User: The target is a polyketide cyclase.
Target sequence: MNGQPGATREFTIVRELEAPRELVFRAWTDPEHLTRWFGPRGCSTPRASIATDVRPGGTWRATMVLDETGQEFPTGGFYLEVREPERLVLTWREPGGDDESVVTVVLADLGEGRTAMTFHQAGFTTEETRRGVHEGWSSAFDRLCEHVTDPEGKSA
Starting minibinder: SKGLSKEEKRARIRELIEKGAAVKMNAFIAITILLRLLDEDIPDEELQRKLEHVEEAARELEEAAAQ

Here is the predicted structure of the unmutated complex.
Amino acid sequence: MNGQPGATREFTIVRELEAPRELVFRAWTDPEHLTRWFGPRGCSTPRASIATDVRPGGTWRATMVLDETGQEFPTGGFYLEVREPERLVLTWREPGGDDESVVTVVLADLGEGRTAMTFHQAGFTTEETRRGVHEGWSSAFDRLCEHVTDPEGKSA
Amino acid sequence: SKGLSKEEKRARIRELIEKGAAVKMNAFIAITILLRLLDEDIPDEELQRKLEHVEEAARELEEAAAQ
Repeated sequence: MNGQPGATREFTIVRELEAPRELVFRAWTDPEHLTRWFGPRGCSTPRASIATDVRPGGTWRATMVLDETGQEFPTGGFYLEVREPERLVLTWREPGGDDESVVTVVLADLGEGRTAMTFHQAGFTTEETRRGVHEGWSSAFDRLCEHVTDPEGKSA
Repeated sequence: SKGLSKEEKRARIRELIEKGAAVKMNAFIAITILLRLLDEDIPDEELQRKLEHVEEAARELEEAAAQ
């Protein structure tokens, strides 16, 4: 029996990346990297839409664009913790929305130029939101893995 | 929404998001839903669940506008 009105939901994704923590951290914080991987497959995140002020209290913004139609989906938030190259905590808040979630990225050195990335997001009010965001990040992280393995690849 | 064909459900989801339901949704969800609609073989049960999610967001948008 549910006894937690207003309880929030969460999820964690763990990925092993073939890149050192320093590159993975830059991939999360540098707009020139973010434009290459941010968002699920089938969308683009134009460089001009990305701004990151990577410090506690600094803002971040990005607008995802559906490739098929050009429809835009702006998003953003604030950094809460920035400890390069191992830890990033930020808020995720939609324009006009009431909900705010918190993203935590932890990067552990696995040696040999590899990183264990632990991604956690919490604060969802519904299971459907949690599931959909999980699906979106899973797709985006496939792109992240490809990007950090070949950061100067020929496709954009 | 229960009597709708899959194509009618797709059209309704796109319409609601276009009219602004996405404002009451996480941006990842809105774009992920639209991307998923490109799959012609999406199971009807999944499509119905996504339609209900978008319909709820649309109701929330209407409620906010009435305040």

Model: All structures and binding effects here are computed, not measured, and may be mistaken.

User: The first trial makes two binder replacements, I31->W and H53->K. With only those differences, would predicted binding remain the same?

Model: No, it would decrease, so the starting design stays the baseline. Binder I31 in helix 2 nestles among target P40, C43, M64, L66 and F73, while binder H53 in helix 3 touches target E128. The variant has no reliable placement. Tryptophan may overfill the hydrophobic patch, though either replacement could be responsible.

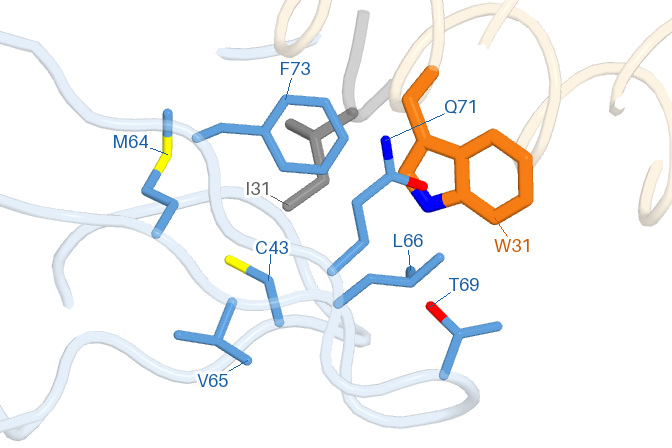
I31->W on the baseline pose, with the old side chain gray, the new one orange, and target residues including M64, L66 and F73 blue. Only one of the repeated predictions is pictured each time, with dashes for its possible hydrogen bonds; the text goes by what most predictions agree on, which may be fewer bonds.

User: Is the variant with N26->F and I31->M predicted to bind more strongly?

Model: No, more weakly. The binder's loop residue N26 lies against target W92 and V133 and hydrogen-bonds to target E94. A phenylalanine side chain cannot make that bond, and methionine is more flexible than isoleucine. Either might matter, but the new contacts are uncertain.

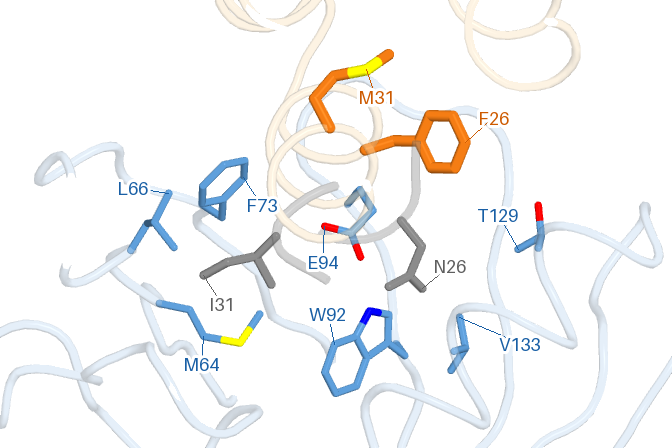
N26->F and I31->M on the baseline pose, near target M64, F73, W92 and E94.

User: Would ordering N26->H with A30->I give me a better binder?

Model: No, a worse one is predicted. Histidine may distort the hydrogen bond to target E94, and isoleucine may crowd target F73, which the small binder A30 touches from helix 2. No dependable pose emerges to settle it.

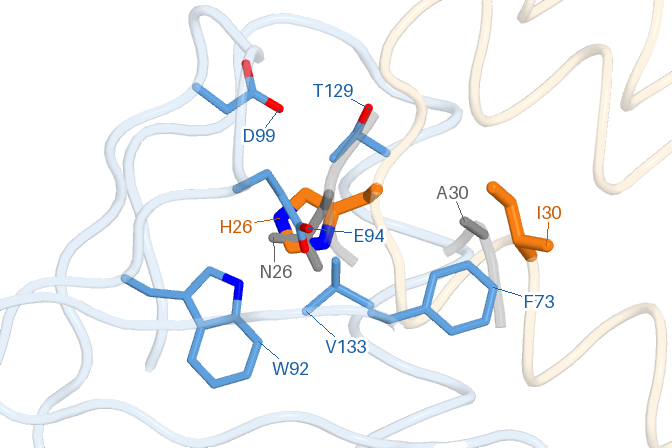
N26->H and A30->I beside target F73, W92 and E94.

User: Is L35->E neutral for binding?

Model: No, it is predicted to be detrimental. Binder L35 in helix 2 covers target P40, G42 and L66, whereas the variant cannot be placed with confidence. Burying a charge against that largely nonpolar surface is probably costly.

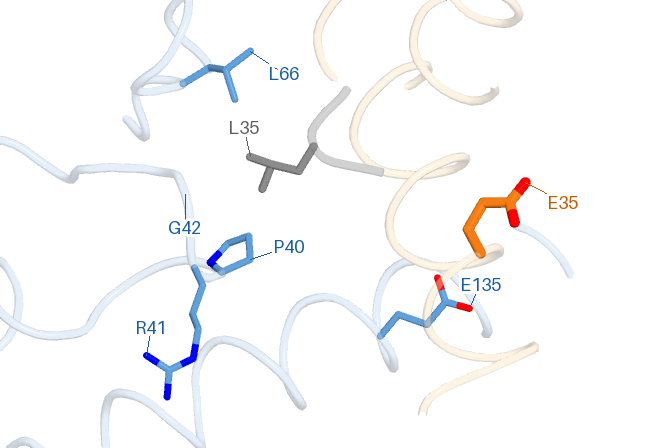
L35->E on the baseline pose, near target P40, R41, G42 and L66.

User: Does binding survive N26->Y with A30->F intact?

Model: No, predicted binding weakens. Large rings replace the binder's compact contacts with target E94 and F73, and the pose becomes uncertain. Crowding would fit the earlier trials at these positions, though neither is tested alone.

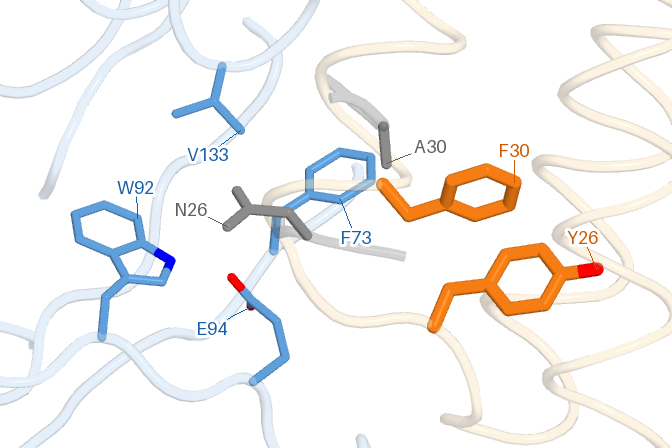
N26->Y and A30->F on the baseline pose, near target F73, W92 and E94.

User: If F28->H and I31->K were the only differences, would binding remain the same?

Model: No, it is expected to decrease. Binder F28 in helix 2 occupies a pocket lined by target F38, G39, M64, W92, G136 and W137. Both replacements bring polarity to hydrophobic sites, which may explain why no clear pose forms.

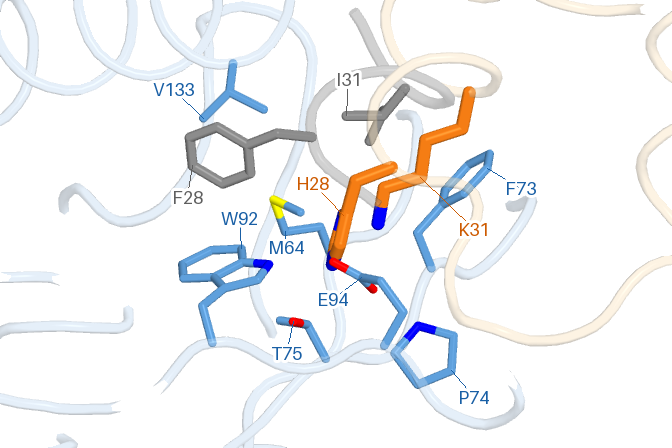
F28->H and I31->K on the baseline pose, near target M64, F73 and W92.

User: Is the I17->F variant stronger than the baseline?

Model: No, it is modelled as weaker. Binder I17 in helix 1 only grazes target Q71 and F73, and the variant's placement is unreliable. Such slight contacts do not explain the loss.

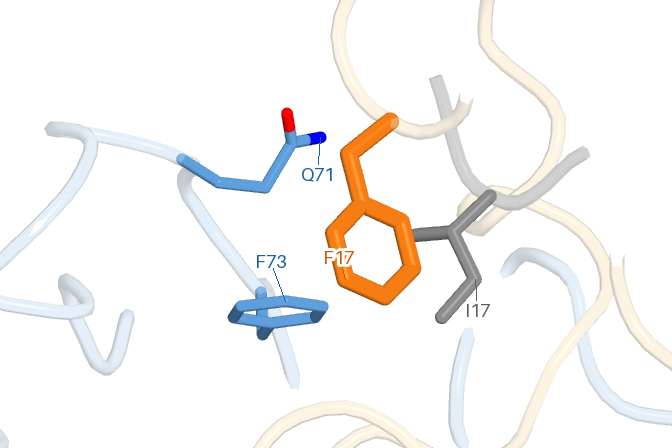
I17->F beside target Q71 and F73.

User: Would ordering A27->L give me a better binder?

Model: No, a roughly equivalent one is predicted, and the baseline stays. Binder A27 in helix 2 touches target F73, and its backbone hydrogen-bonds to target E94. With leucine, the binder sits differently and this residue has no steady contact, so the tie does not show that leucine fits the original site.

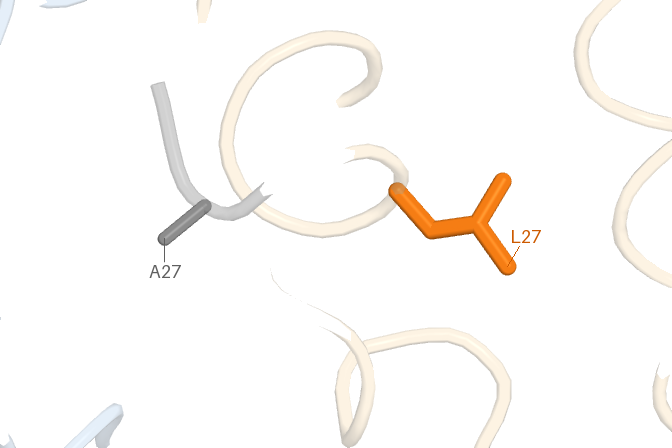
A27->L, with the old binder laid onto the new pose.

User: Is F28->I a neutral replacement?

Model: No, it is computed to be detrimental. The binder loses the ring lying against target M64, W92 and W137, and finds no convincing pose. Isoleucine is also hydrophobic, which suggests that the pocket is sensitive to shape.

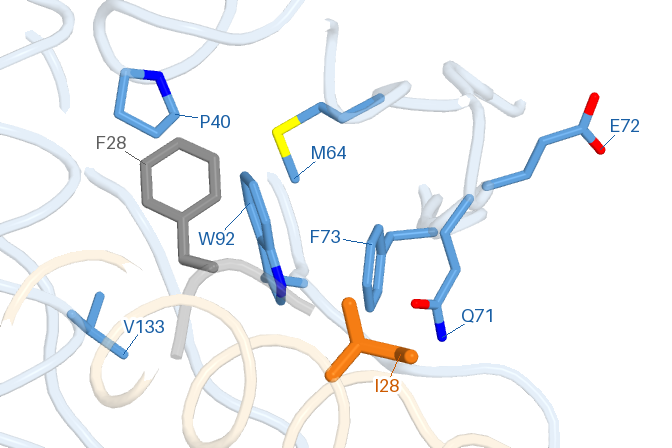
F28->I on the baseline pose, near target P40, M64, W92 and V133.

User: Does binding survive A27->Y with A30->V intact?

Model: No, it weakens in the prediction. Both binder alanines sit against target F73, so larger side chains may hold the helix away from it. The variant's own contacts are unresolved.

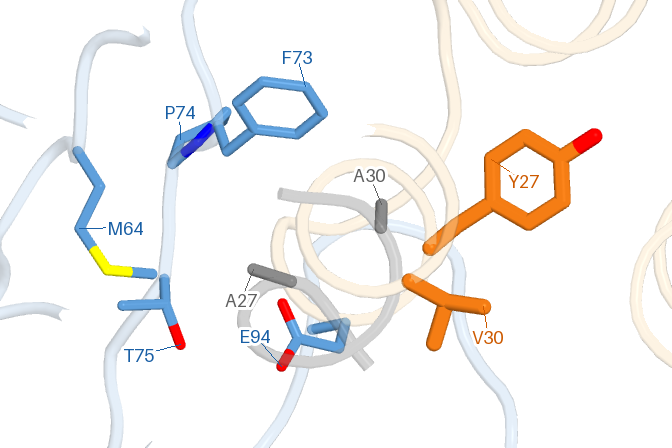
A27->Y and A30->V on the baseline pose, near target F73, P74 and E94.

User: With only A27->V and F28->M, would binding remain the same?

Model: No, a decrease is predicted. Valine adds a branch near target F73, while methionine puts a flexible chain in place of the ring beside target W92. Either could disturb the fit, and no trustworthy pose separates them.

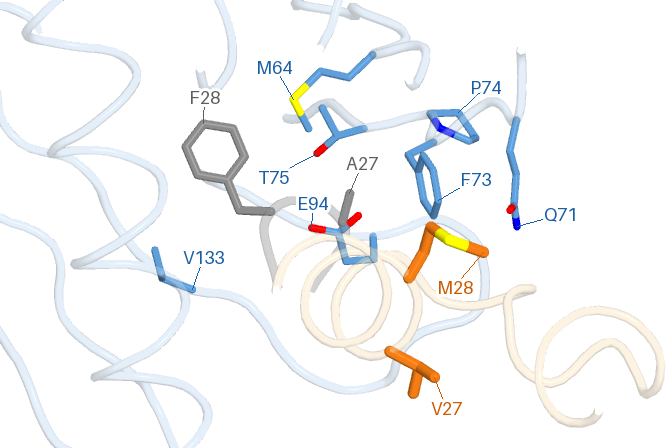
A27->V and F28->M on the baseline pose, near target M64, F73 and E94.

User: Is the H53->F variant a stronger binder?

Model: Yes, it is predicted stronger and becomes the baseline. Binder F53 rests against target E128, as histidine does. Elsewhere, binder I17 gains contact with target F73, and binder I29 loses target V133. The less polar ring may better cover the carbon stretch of the glutamate side chain.

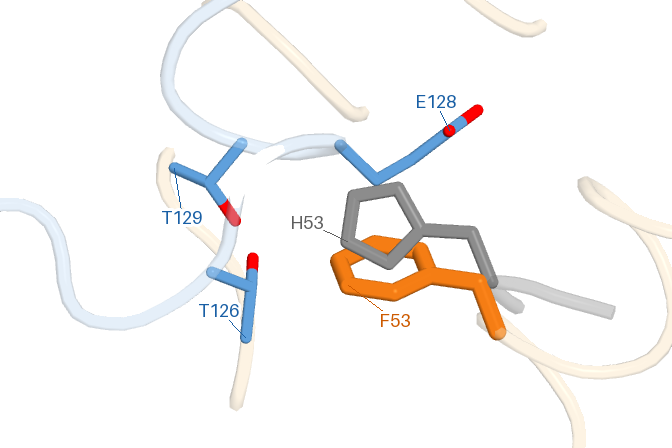
H53->F beside target T126, E128 and T129.

User: Would ordering I29->R with L35->W improve on what I have now?

Model: No, a far worse binder is predicted. Binder I29 in helix 2 touches target E128, T129 and G132. Arginine might seem suited to that glutamate, but no credible pose supports a pairing. Tryptophan may also be too bulky beside target P40 and L66.

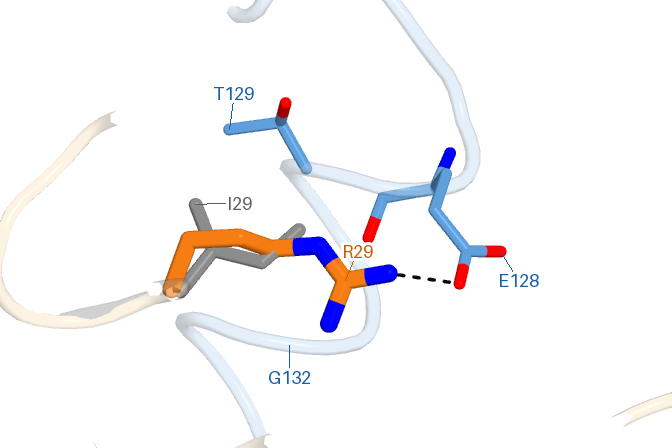
I29->R beside target E128, T129 and G132.

User: Is F28->L with R36->N neutral for binding?

Model: No, the pair is predicted to be highly beneficial, and both enter the baseline. Binder L28 keeps the ring's contacts with target P40, M64, W92, V133, G136 and W137, losing only G39. Further along helix 2, binder R36 has no steady partner, whereas N36 hydrogen-bonds to target E135. Binder T32 also gains contact with target E135 and G136. The helix may seat more snugly, though neither replacement can take sole credit.

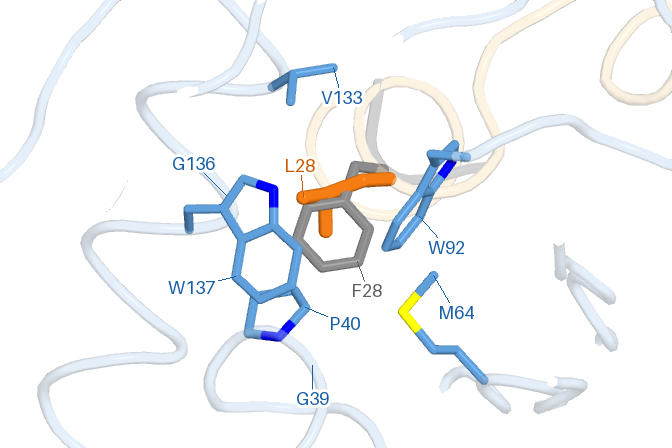
F28->L among target P40, M64, W92, V133 and W137.

User: Does binding survive K24->H with L35->I intact?

Model: No, predicted binding weakens greatly. The binder's loop residue K24 merely brushes target G96, while binder L35 covers target P40, G42 and L66. Isoleucine branches nearer the backbone and may fit less well, but the pose is uncertain and the histidine could contribute.

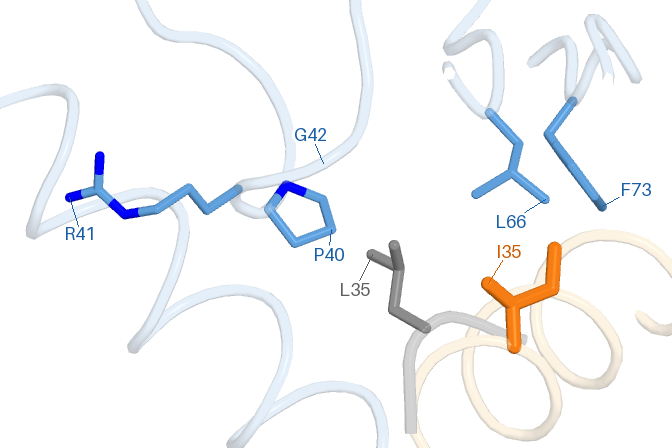
L35->I on the baseline pose, near target P40, G42 and L66.

User: If V23->S and I29->S were the only differences, would binding remain the same?

Model: No, it is predicted to increase, and both are carried forward. The binder's loop residue V23 skims target P95, G96 and G97, while serine there has no steady contact. Binder S29 keeps target T129 but gives up E128 and G132. Binder N26 shifts its hydrogen bond and packing from target W92 to E94 and also meets target T129, while binder A27 loses its backbone bond to target E94. Smaller, polar side chains may let the loop settle differently.

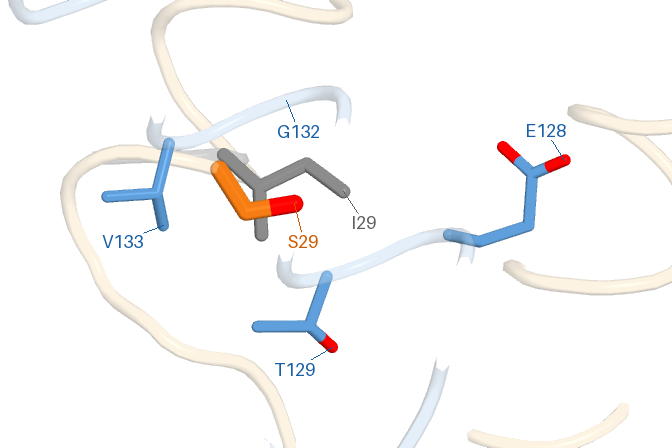
I29->S beside target E128, T129, G132 and V133.

User: Is the variant with L28->F and L35->I stronger than that baseline?

Model: No, it is computed to be weaker. Binder F28 keeps leucine's partners and adds target G39, and binder I35 still meets target P40, G42 and L66, so the contacts do not explain the loss. Earlier trials are consistent with a preference for leucine at both sites, without isolating either comparison.

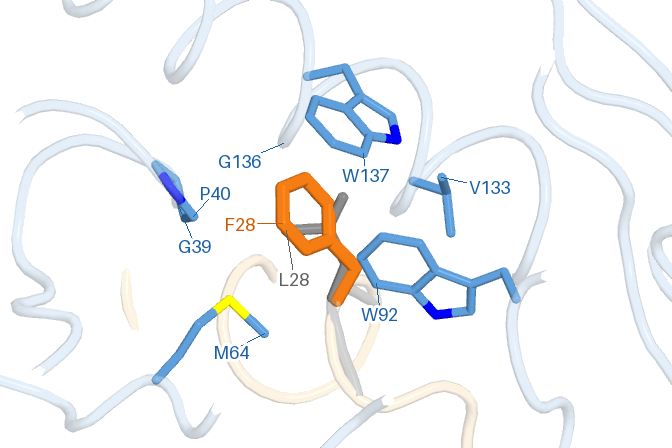
L28->F among target G39, M64, W92 and W137.

User: Would ordering R14->Y with L28->Q give me a better binder?

Model: No, a worse one is expected. Binder R14 in helix 1 forms a salt bridge with target E68, while tyrosine finds no lasting partner. Binder Q28 stays in the pocket but loses target P40 and M64. Binder I17 also loses target Q71 and F73, and binder T32 loses target G136. Both the missing charge pair and a polar amide in a hydrophobic pocket are plausible causes.

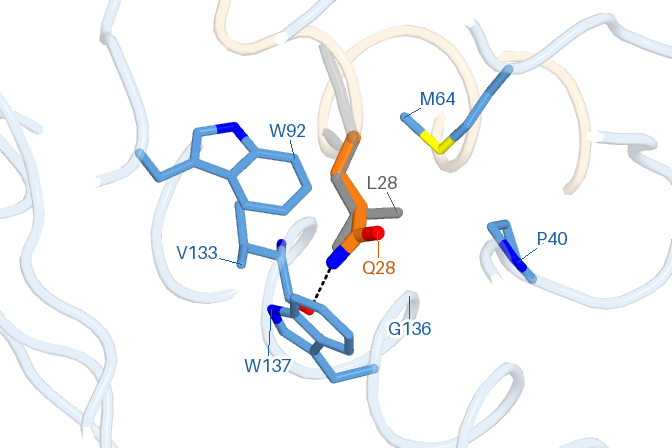
L28->Q among target P40, M64, W92 and W137.

User: Is F53->S neutral?

Model: No, it is predicted to be detrimental. Binder F53 now spans target E128 and T129, while serine reaches only E128. Together with the histidine comparison, this suggests that a broad, nonpolar side chain suits the site.

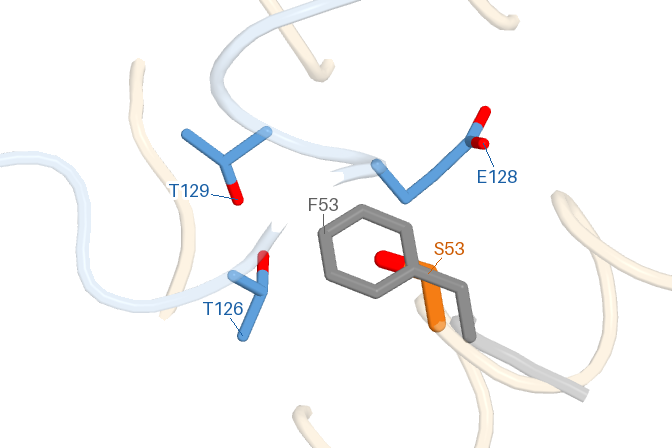
F53->S beside target T126, E128 and T129.

User: Which design is best overall, and what does this target want?

Model: The best carries V23->S, F28->L, I29->S, R36->N and H53->F, and is predicted to bind far better than the start, with a confidently modelled interface.
Final sequence: SKGLSKEEKRARIRELIEKGAASKMNALSAITILLNLLDEDIPDEELQRKLEFVEEAARELEEAAAQ

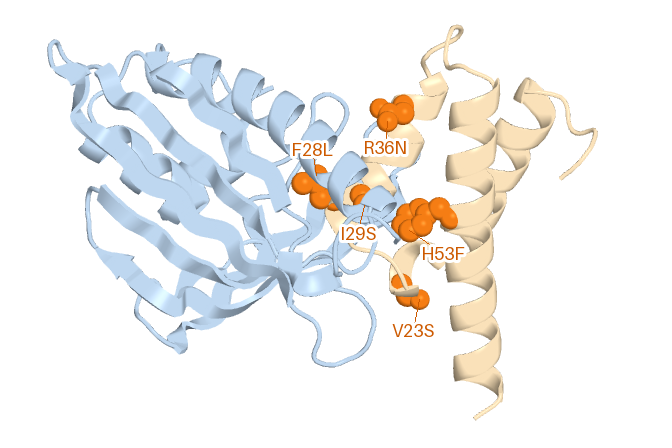
The final complex, with the target pale blue, the binder pale orange, and side chains that differ from the start as orange spheres.

The predictions favor a hydrophobic face on binder helix 2: L28 in the pocket formed by target M64, W92 and W137, with binder I31, L34 and L35 over the target patch around P40, L66 and F73. Small alanines at binder positions 27 and 30 sit against target F73, and phenylalanine at binder position 53 covers target E128 and T129.

Around that core, the favored design is polar. Binder R14, N26, N36 and R49 pair with target E68, E94, E135 and E128, respectively, and serines occupy binder positions 23 and 29, though none of these is tested alone.

The predictions argue against I17->F, F28->I, L35->E and F53->S individually. Paired trials also caution, less firmly, against polar side chains at binder positions 28 and 31, rings at 26, extra bulk at 30 and 31, and isoleucine or tryptophan at 35.